Fitting a minibinder to a cupin domain protein

The site on this target, a cupin domain-containing protein from Bacteroidota, poses a problem of mixed chemistry. Its helices offer oily side chains, while the neighboring loops present charges and backbone groups. A binder has to cover the first without stranding the second.

Target sequence: MKYPFEFPHTIENPFGESLTFHSIVEENGEKKMIATNKVSPGAGPPFHVHYKQDESLTVTKGLMGYQVYGEEEKILKEGESIVFKRGQMHRFWNAGEDELECEGWVKPANSFDYFLTGIYNSMNKAGKAEGDPFYTAFLMTRYKTEYDLKDIPPFVKKFIFPIT

Starting binder, an 82-residue design with three helices: MKEEYKRYLRRLEELYEYYSPRLRGNPRAQREFERDYLEIMSRIPDIVEIMKKDPDFTEEEAFKFKAYALALIVMYIMLRRR

Co-folded model of the target and the binder:
Amino acid sequence: MKYPFEFPHTIENPFGESLTFHSIVEENGEKKMIATNKVSPGAGPPFHVHYKQDESLTVTKGLMGYQVYGEEEKILKEGESIVFKRGQMHRFWNAGEDELECEGWVKPANSFDYFLTGIYNSMNKAGKAEGDPFYTAFLMTRYKTEYDLKDIPPFVKKFIFPIT
Amino acid sequence: MKEEYKRYLRRLEELYEYYSPRLRGNPRAQREFERDYLEIMSRIPDIVEIMKKDPDFTEEEAFKFKAYALALIVMYIMLRRR
């Protein structure tokens, strides 16, 4: 079964992020997933990396802070965009006092919607940022070649993830 | 010693169970968690080596280790965002 859900597909977490997946379009032979988000003041993902896809965000309302790891924090205003290239460890957050709204894409689409839906489900089930330990561990293991967090110790990644 | 990694696994679970409901809005618990987290994570290389050499080490134990270690890691990541 290729997709368990139809677009548009909206997910929310208990920490101020809402994400809607709208469509997958084909661009130059590559599938591109179109999405929008809404982010409460101060909310946003921690440092993470997409190993096998680029991610773009364009601010449609509010102020977005972002940071590529090792570089200075920057602010995007309405109409401005950023592309996070694959392999770039990054984070972003709502830098304003009102709701941040962005539109964006990931390219190629890969399993972005499945992964984030699973992660948000784990967070919602537990009511906690770390989610349910076993469900989150399953997801992080299943998608380890695509997505990662900055502060996972190399030994955990090297020795634990490959052998379950 | 095989009891060492079993005690380590219990300790990971104990840290999760104790700190998970207590960190929000609690600066003292957050500081104590960071101390305990850094200490237990520093032991991972030695514990993993013991686990790999023990013929009785199970897939269930490996998955528990992964689950609680990741939960603690995410808890730590989220603290540092503040």
């Amino acid at each position: 079964m290729k997709y368990p859900f139809e677009f548009p597909h909206t997910i929310e977490n208990p920490f101020g992020e809402s994400l809607t997946f709208h469509s997958i379009v084909e661009e130059n032979g590559e599938k591109k997933m179109i999405a929008t988000n809404k982010v409460s003041p101060g909310a946003g993902p921690p440092f993470h990396v997409h190993y096998k896809q680029d991610e773009s965000l364009t601010v449609t309302k509010g102020l977005m802070g972002y940071q590529v790891y090792g570089e200075e924090e920057k602010i995007l205003k309405e109409g401005e965009s950023i592309v996070f290239k694959r392999g770039q460890m990054h984070r972003f957050w709502n830098a304003g006092e009102d709701e941040l709204e962005c539109e964006g894409w990931v390219k190629p689409a890969n399993s972005f919607d499945y992964f984030l839906t699973g992660i948000y489900n784990s967070m919602n089930k537990a009511g906690k940022a770390e989610g349910d330990p076993f469900y989150t561990a399953f997801l992080m293991t299943r998608y380890k070649t695509e997505y990662d967090l900055k502060d996972i110790p190399p030994f955990v990644k090297k020795f634990i993830f490959p052998i379950t | 010693m095989k009891e060492e990694y079993k005690r380590y696994l219990r300790r990971l679970e104990e840290l999760y169970e104790y700190y998970s409901p207590r960190l929000r809005g609690n600066p003292r618990a957050q500081r104590e968690f960071e101390r305990d987290y850094l200490e237990i994570m520093s032991r991972i290389p030695d514990i993993v080596e013991i686990m790999k050499k023990d013929p009785d080490f199970t897939e269930e134990e490996a998955f528990k280790f992964k689950a609680y270690a990741l939960a603690l890691i995410v808890m730590y990541i989220m603290l540092r965002r503040r």

All structures and outcomes here come from computation, and none has been measured. Each trial edits the best design so far and is compared with it.

Problem: Binder I44, in the second helix, only grazes target F155 and V156. Might the I44L variant be expected to bind more poorly?

Solution: Yes, poorer binding is expected, and the edit is dropped. L44 packs against target F155. Elsewhere the binder gains contacts with target F159 and loses some with I160 and F161. Moving the side chain's branch point may unsettle the surrounding packing.

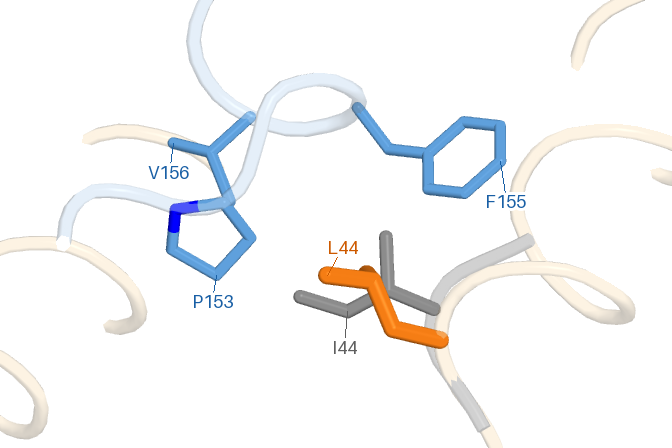
I44L near target P153, F155 and V156, with the old side chain gray, the new one orange and target residues blue. These views use one predicted model apiece and draw its polar contacts as dashes; the text counts only contacts that most of the models share.

Problem: Binder K66, in the third helix, touches target A137, I160 and F161 and hydrogen-bonds to T141 and T164. Does K66T make the association less stable?

Solution: No, predicted stability is about the same, so K66 stays. The shorter threonine rests against target I160, F161 and T164 without either hydrogen bond. Those bonds may be worth little, or a new contact between binder I44 and target F155 may compensate.

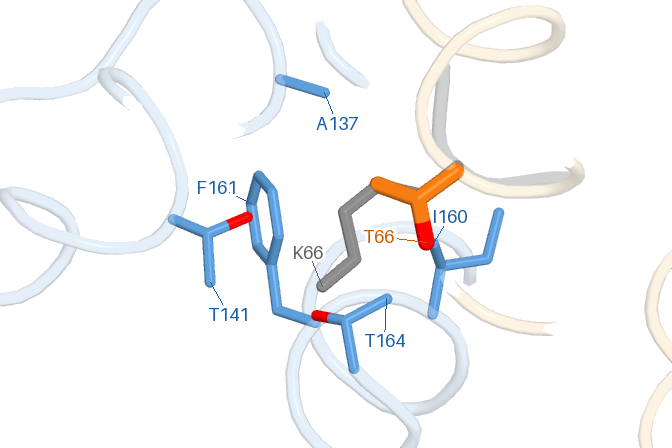
K66T with target A137, T141, I160, F161 and T164.

Problem: Binder Y16, in the first helix, lies against target E130 and P133, and binder V74, in the third, also touches E130. What do Y16W and V74I together do to affinity?

Solution: They raise predicted affinity greatly, and both are carried forward. W16 keeps the tyrosine's contacts and adds a hydrogen bond to target E130, while I74 still touches E130. Binder M78 also gains a contact with target P46. Tryptophan offers a broad ring and an NH donor, and isoleucine adds a little bulk. Either could help, and this trial cannot divide the credit.

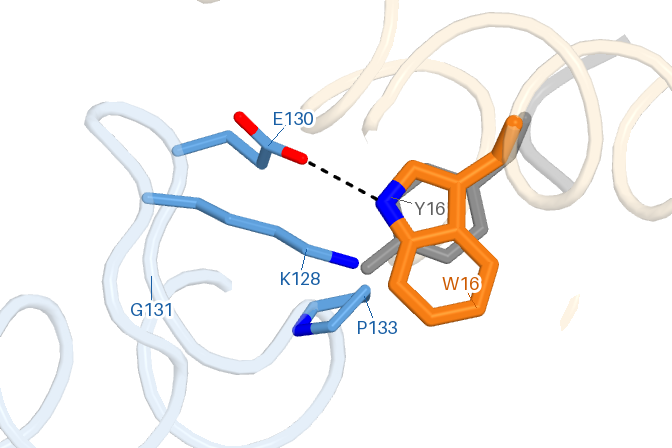
Y16W with target K128, E130, G131 and P133.

Problem: Binder F63, in the third helix, now sits against target F134, A137 and T164. Say what F63K does to the interaction.

Solution: Nothing notable; the interaction is predicted to hold, and F63 remains. The lysine merely brushes target F134. Losing the ring's contacts so cheaply suggests that phenylalanine contributes little here.

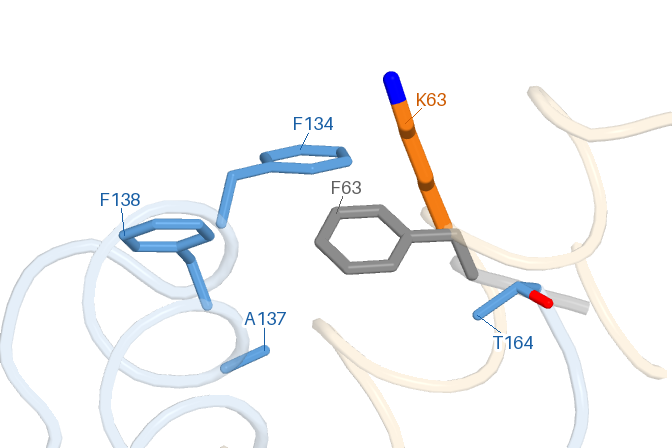
F63K with target F134, A137, F138 and T164.

Problem: In the best design so far, binder I44 packs against target F155. Is I44L an upgrade in this setting?

Solution: No, it is a predicted downgrade, and I44 stays. Leucine also touches target F155, and binder R81 gains a contact with target G44, so the contacts do not explain the decline.

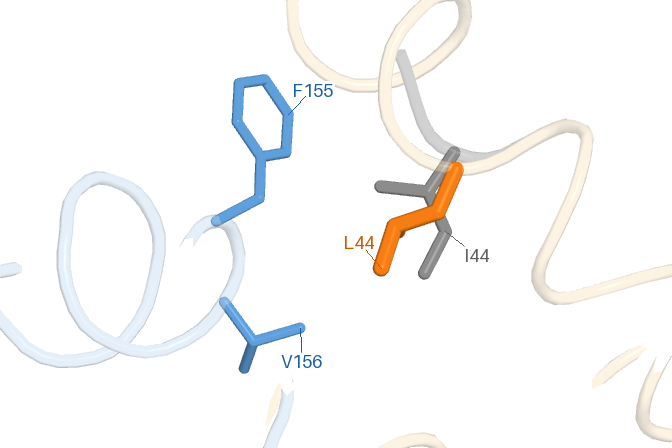
I44L beside target F155 and V156.

Problem: Binder F63 still touches target F134, A137 and T164. Might the F63W variant be expected to bind more poorly?

Solution: No, it should bind better, and it becomes the best design so far. W63 keeps target A137 and trades F134 and T164 for F138 and T141. The larger ring plausibly covers this helical surface in a way that neither phenylalanine nor lysine can.

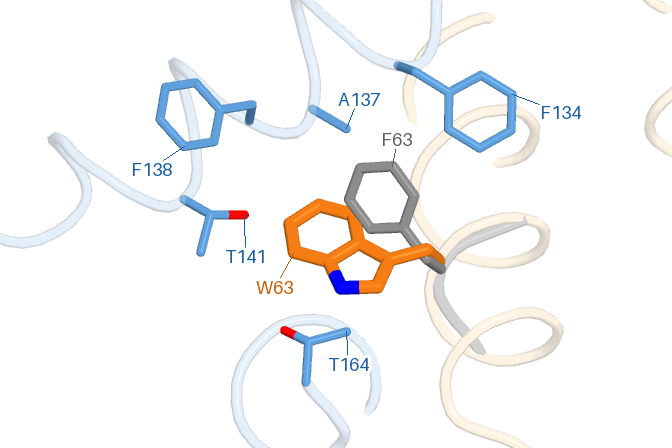
F63W with target F134, A137, F138, T141 and T164.

Problem: Binder W63 rests on target A137, F138 and T141. Farther along its helix, binder I77 meets target P46, L149 and D151. Do W63I and I77H make the association less stable?

Solution: Yes, it is predicted to be far less stable, and neither edit is kept. I63 reaches only target F134. H77 keeps P46 and touches K150, hydrogen-bonding to its backbone, but loses L149 and D151. One new bond probably cannot repay the packing surrendered, though either edit could be chiefly responsible.

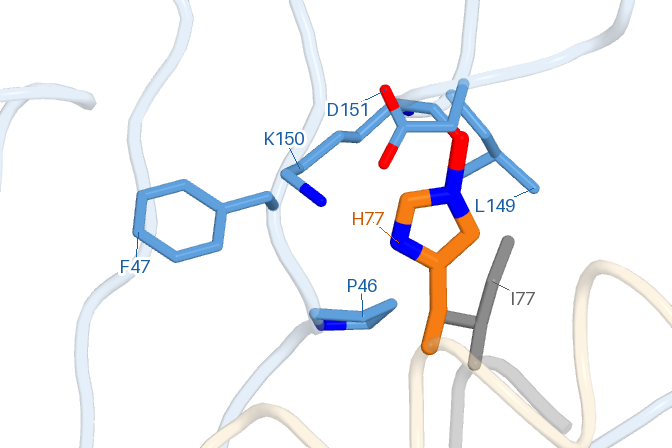
I77H with target P46, F47, L149, K150 and D151.

Problem: Binder S20, in the first helix, touches target K128 and hydrogen-bonds to E130. What does S20K do to affinity?

Solution: It sharply reduces predicted affinity, so S20 stays. The variant has no reliable modelled placement, which leaves its contacts unknown. Lysine might seem a natural partner for target E130, but it is much longer than serine and could bring like charge close to target K128.

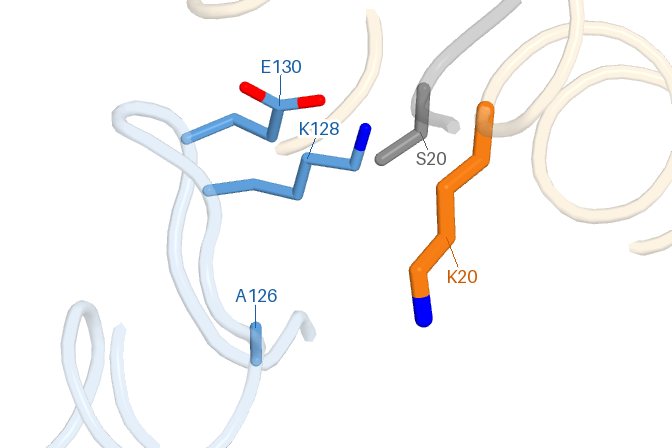
S20K with target A126, K128 and E130.

Problem: Binder R81, at the end of the third helix, hydrogen-bonds to the backbone of target G44. Say what R81F does to the interaction.

Solution: It is expected to loosen the interaction greatly, and it is dropped. Phenylalanine cannot donate that bond and lies against target D151 instead. Binder K66 gains a bond to the backbone of target F161, but the second helix loses contacts with target F155, V156 and F159. The arginine may be an anchor that helps position the whole binder.

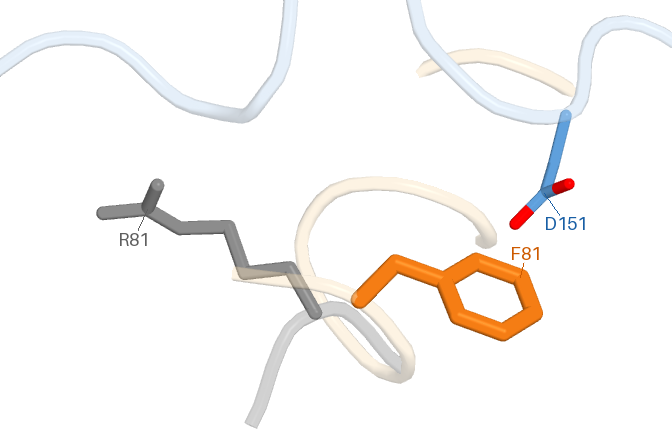
R81F beside target D151, with the old binder laid onto the new pose.

Problem: Binder P45, in the second helix, touches target F155, and binder K64, in the third, touches target F134. Is P45M with K64R an upgrade?

Solution: No, the pair is a large predicted downgrade and is discarded. The complex is too uncertain to read contacts from. Replacing a rigid proline could reshape the helix, and arginine brings a bulkier tip, but their effects cannot be separated.

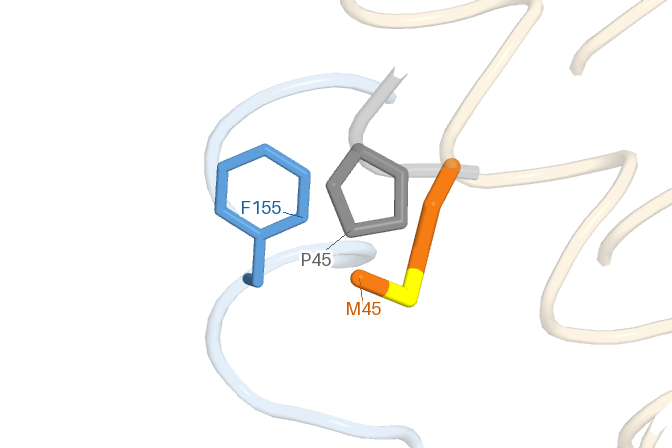
P45M near target F155, with the variant laid onto the earlier design's pose.

Problem: With W63 in place, binder I44 packs against both target F155 and V156. Might I44L be expected to bind more poorly here?

Solution: Yes, poorer binding is expected, and I44 is retained. L44 touches only target F155, while binder M51 and F65 lose target F159. Leucine has now fallen short in three settings with differing contacts, which suggests that isoleucine's shape suits this spot better.

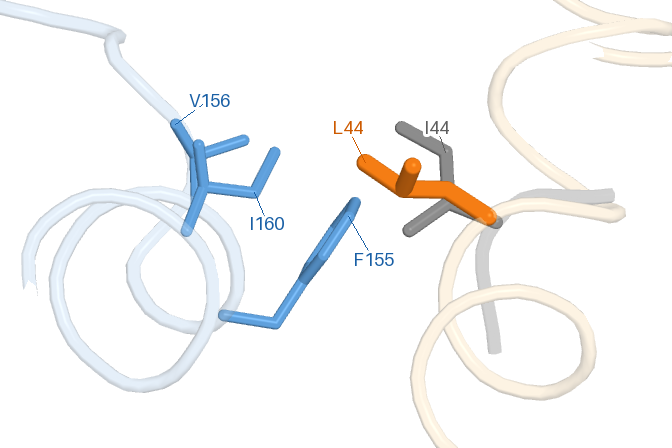
I44L with target F155, V156 and I160.

Problem: Binder A67, in the third helix, nestles against target P133 and F134, while binder R81 bonds to the backbone of target G44. Do A67K and R81N make the association less stable?

Solution: Yes, far less stable by prediction, so both are dropped. No dependable arrangement emerges. Lysine may be too large and charged for alanine's oily niche, and asparagine may be too short to replace arginine's bond. Either could account for the result.

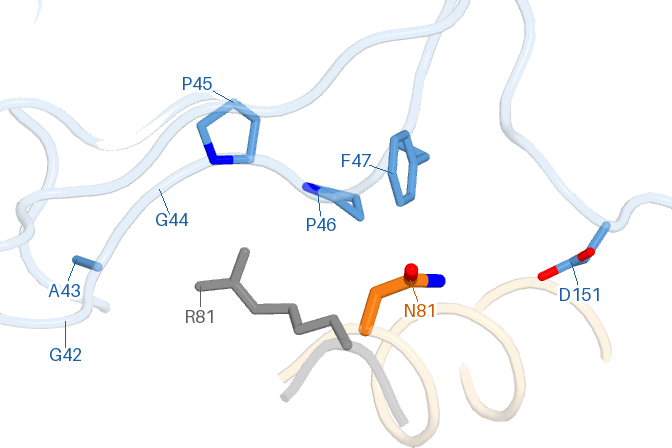
R81N with the target's G42 to F47 stretch and D151.

Problem: Binder I44 touches target F155 and V156, and the binder's terminal R82 hydrogen-bonds to the backbone of target G42. What do I44F and R82K do to affinity?

Solution: They reduce predicted affinity greatly, and neither is kept. F44 retains both contacts and adds target F159, but K82 loses the bond and only skims target R91. Binder L70 also loses target I152. The missing bond, an awkwardly large ring, or both may be the cause.

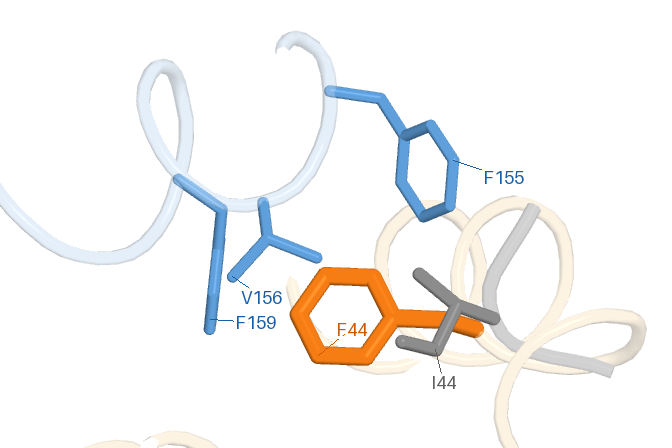
I44F with target F155, V156 and F159.

Problem: Binder A71, in the third helix, sits against target E130 and P133, and binder R82 bonds to the backbone of target G42. Say what A71L and R82I do to the interaction.

Solution: They are expected to loosen it greatly and are set aside. The binder's position becomes uncertain, so any reason is tentative. Leucine may crowd a space that fits alanine, and isoleucine's side chain cannot hydrogen-bond.

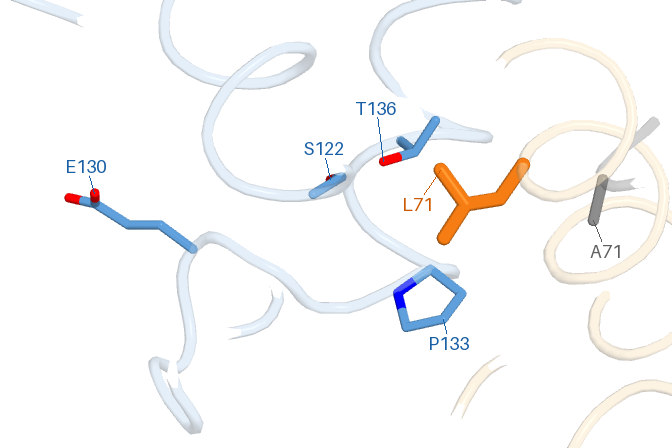
A71L with target S122, E130, P133 and T136.

Problem: Binder W63 covers target A137, F138 and T141, and binder K64 touches target F134. Is W63E with K64E an upgrade?

Solution: No, it is a large predicted downgrade, and both edits are dropped. E63 makes only glancing contact with target F134 and T164, while E64 still touches F134. Binder K66 loses its bond to the backbone of target I160, and binder L70 loses target I152. Giving up the tryptophan and placing two negative charges beside an oily surface could both contribute.

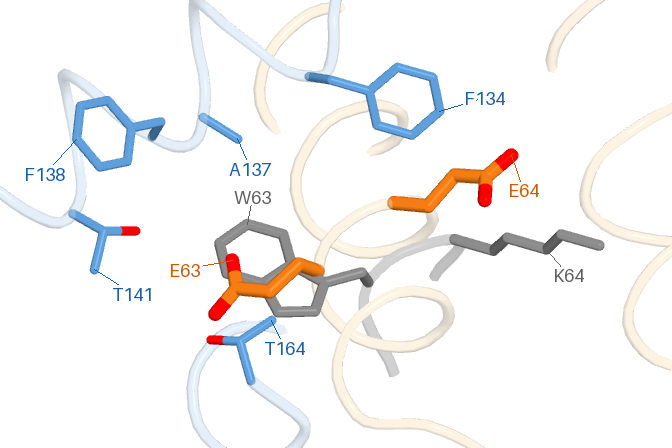
W63E and K64E with target F134, A137, F138, T141 and T164.

The best design overall carries Y16W, V74I and F63W. It is predicted to bind far better than the start, and its interface is modelled with confidence.

Final binder: MKEEYKRYLRRLEELWEYYSPRLRGNPRAQREFERDYLEIMSRIPDIVEIMKKDPDFTEEEAWKFKAYALALIIMYIMLRRR

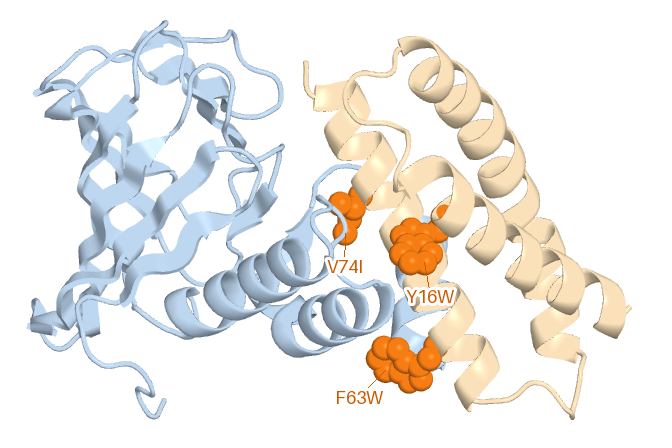
The final complex, with the target pale blue, the binder pale orange and side chains that differ from the start as orange spheres.

The predictions favor a mostly nonpolar third helix laid across the target. Binder position 63 does best with tryptophan, covering target A137, F138 and T141. Small alanines at 67 and 71 sit against target P133, and I77 meets target P46 and L149, although these three were only changed alongside other edits. Binder L70 and I73 add modelled contacts with target I152 but were never varied. In the second helix, isoleucine is favored over leucine at 44, beside target F155 and V156.

Around this core, the predictions favor well-placed hydrogen-bond donors. Binder W16 and S20 both engage target E130, with I74 packed alongside, and binder R81 and R82 reach the backbone of target G44 and G42. Position 66 tolerates threonine as well as lysine. The edits to avoid most clearly are lysine at 20, phenylalanine at 81 and leucine at 44. The paired trials also caution against enlarging the alanines, replacing binder P45 or R82, and putting acidic side chains at 63 and 64.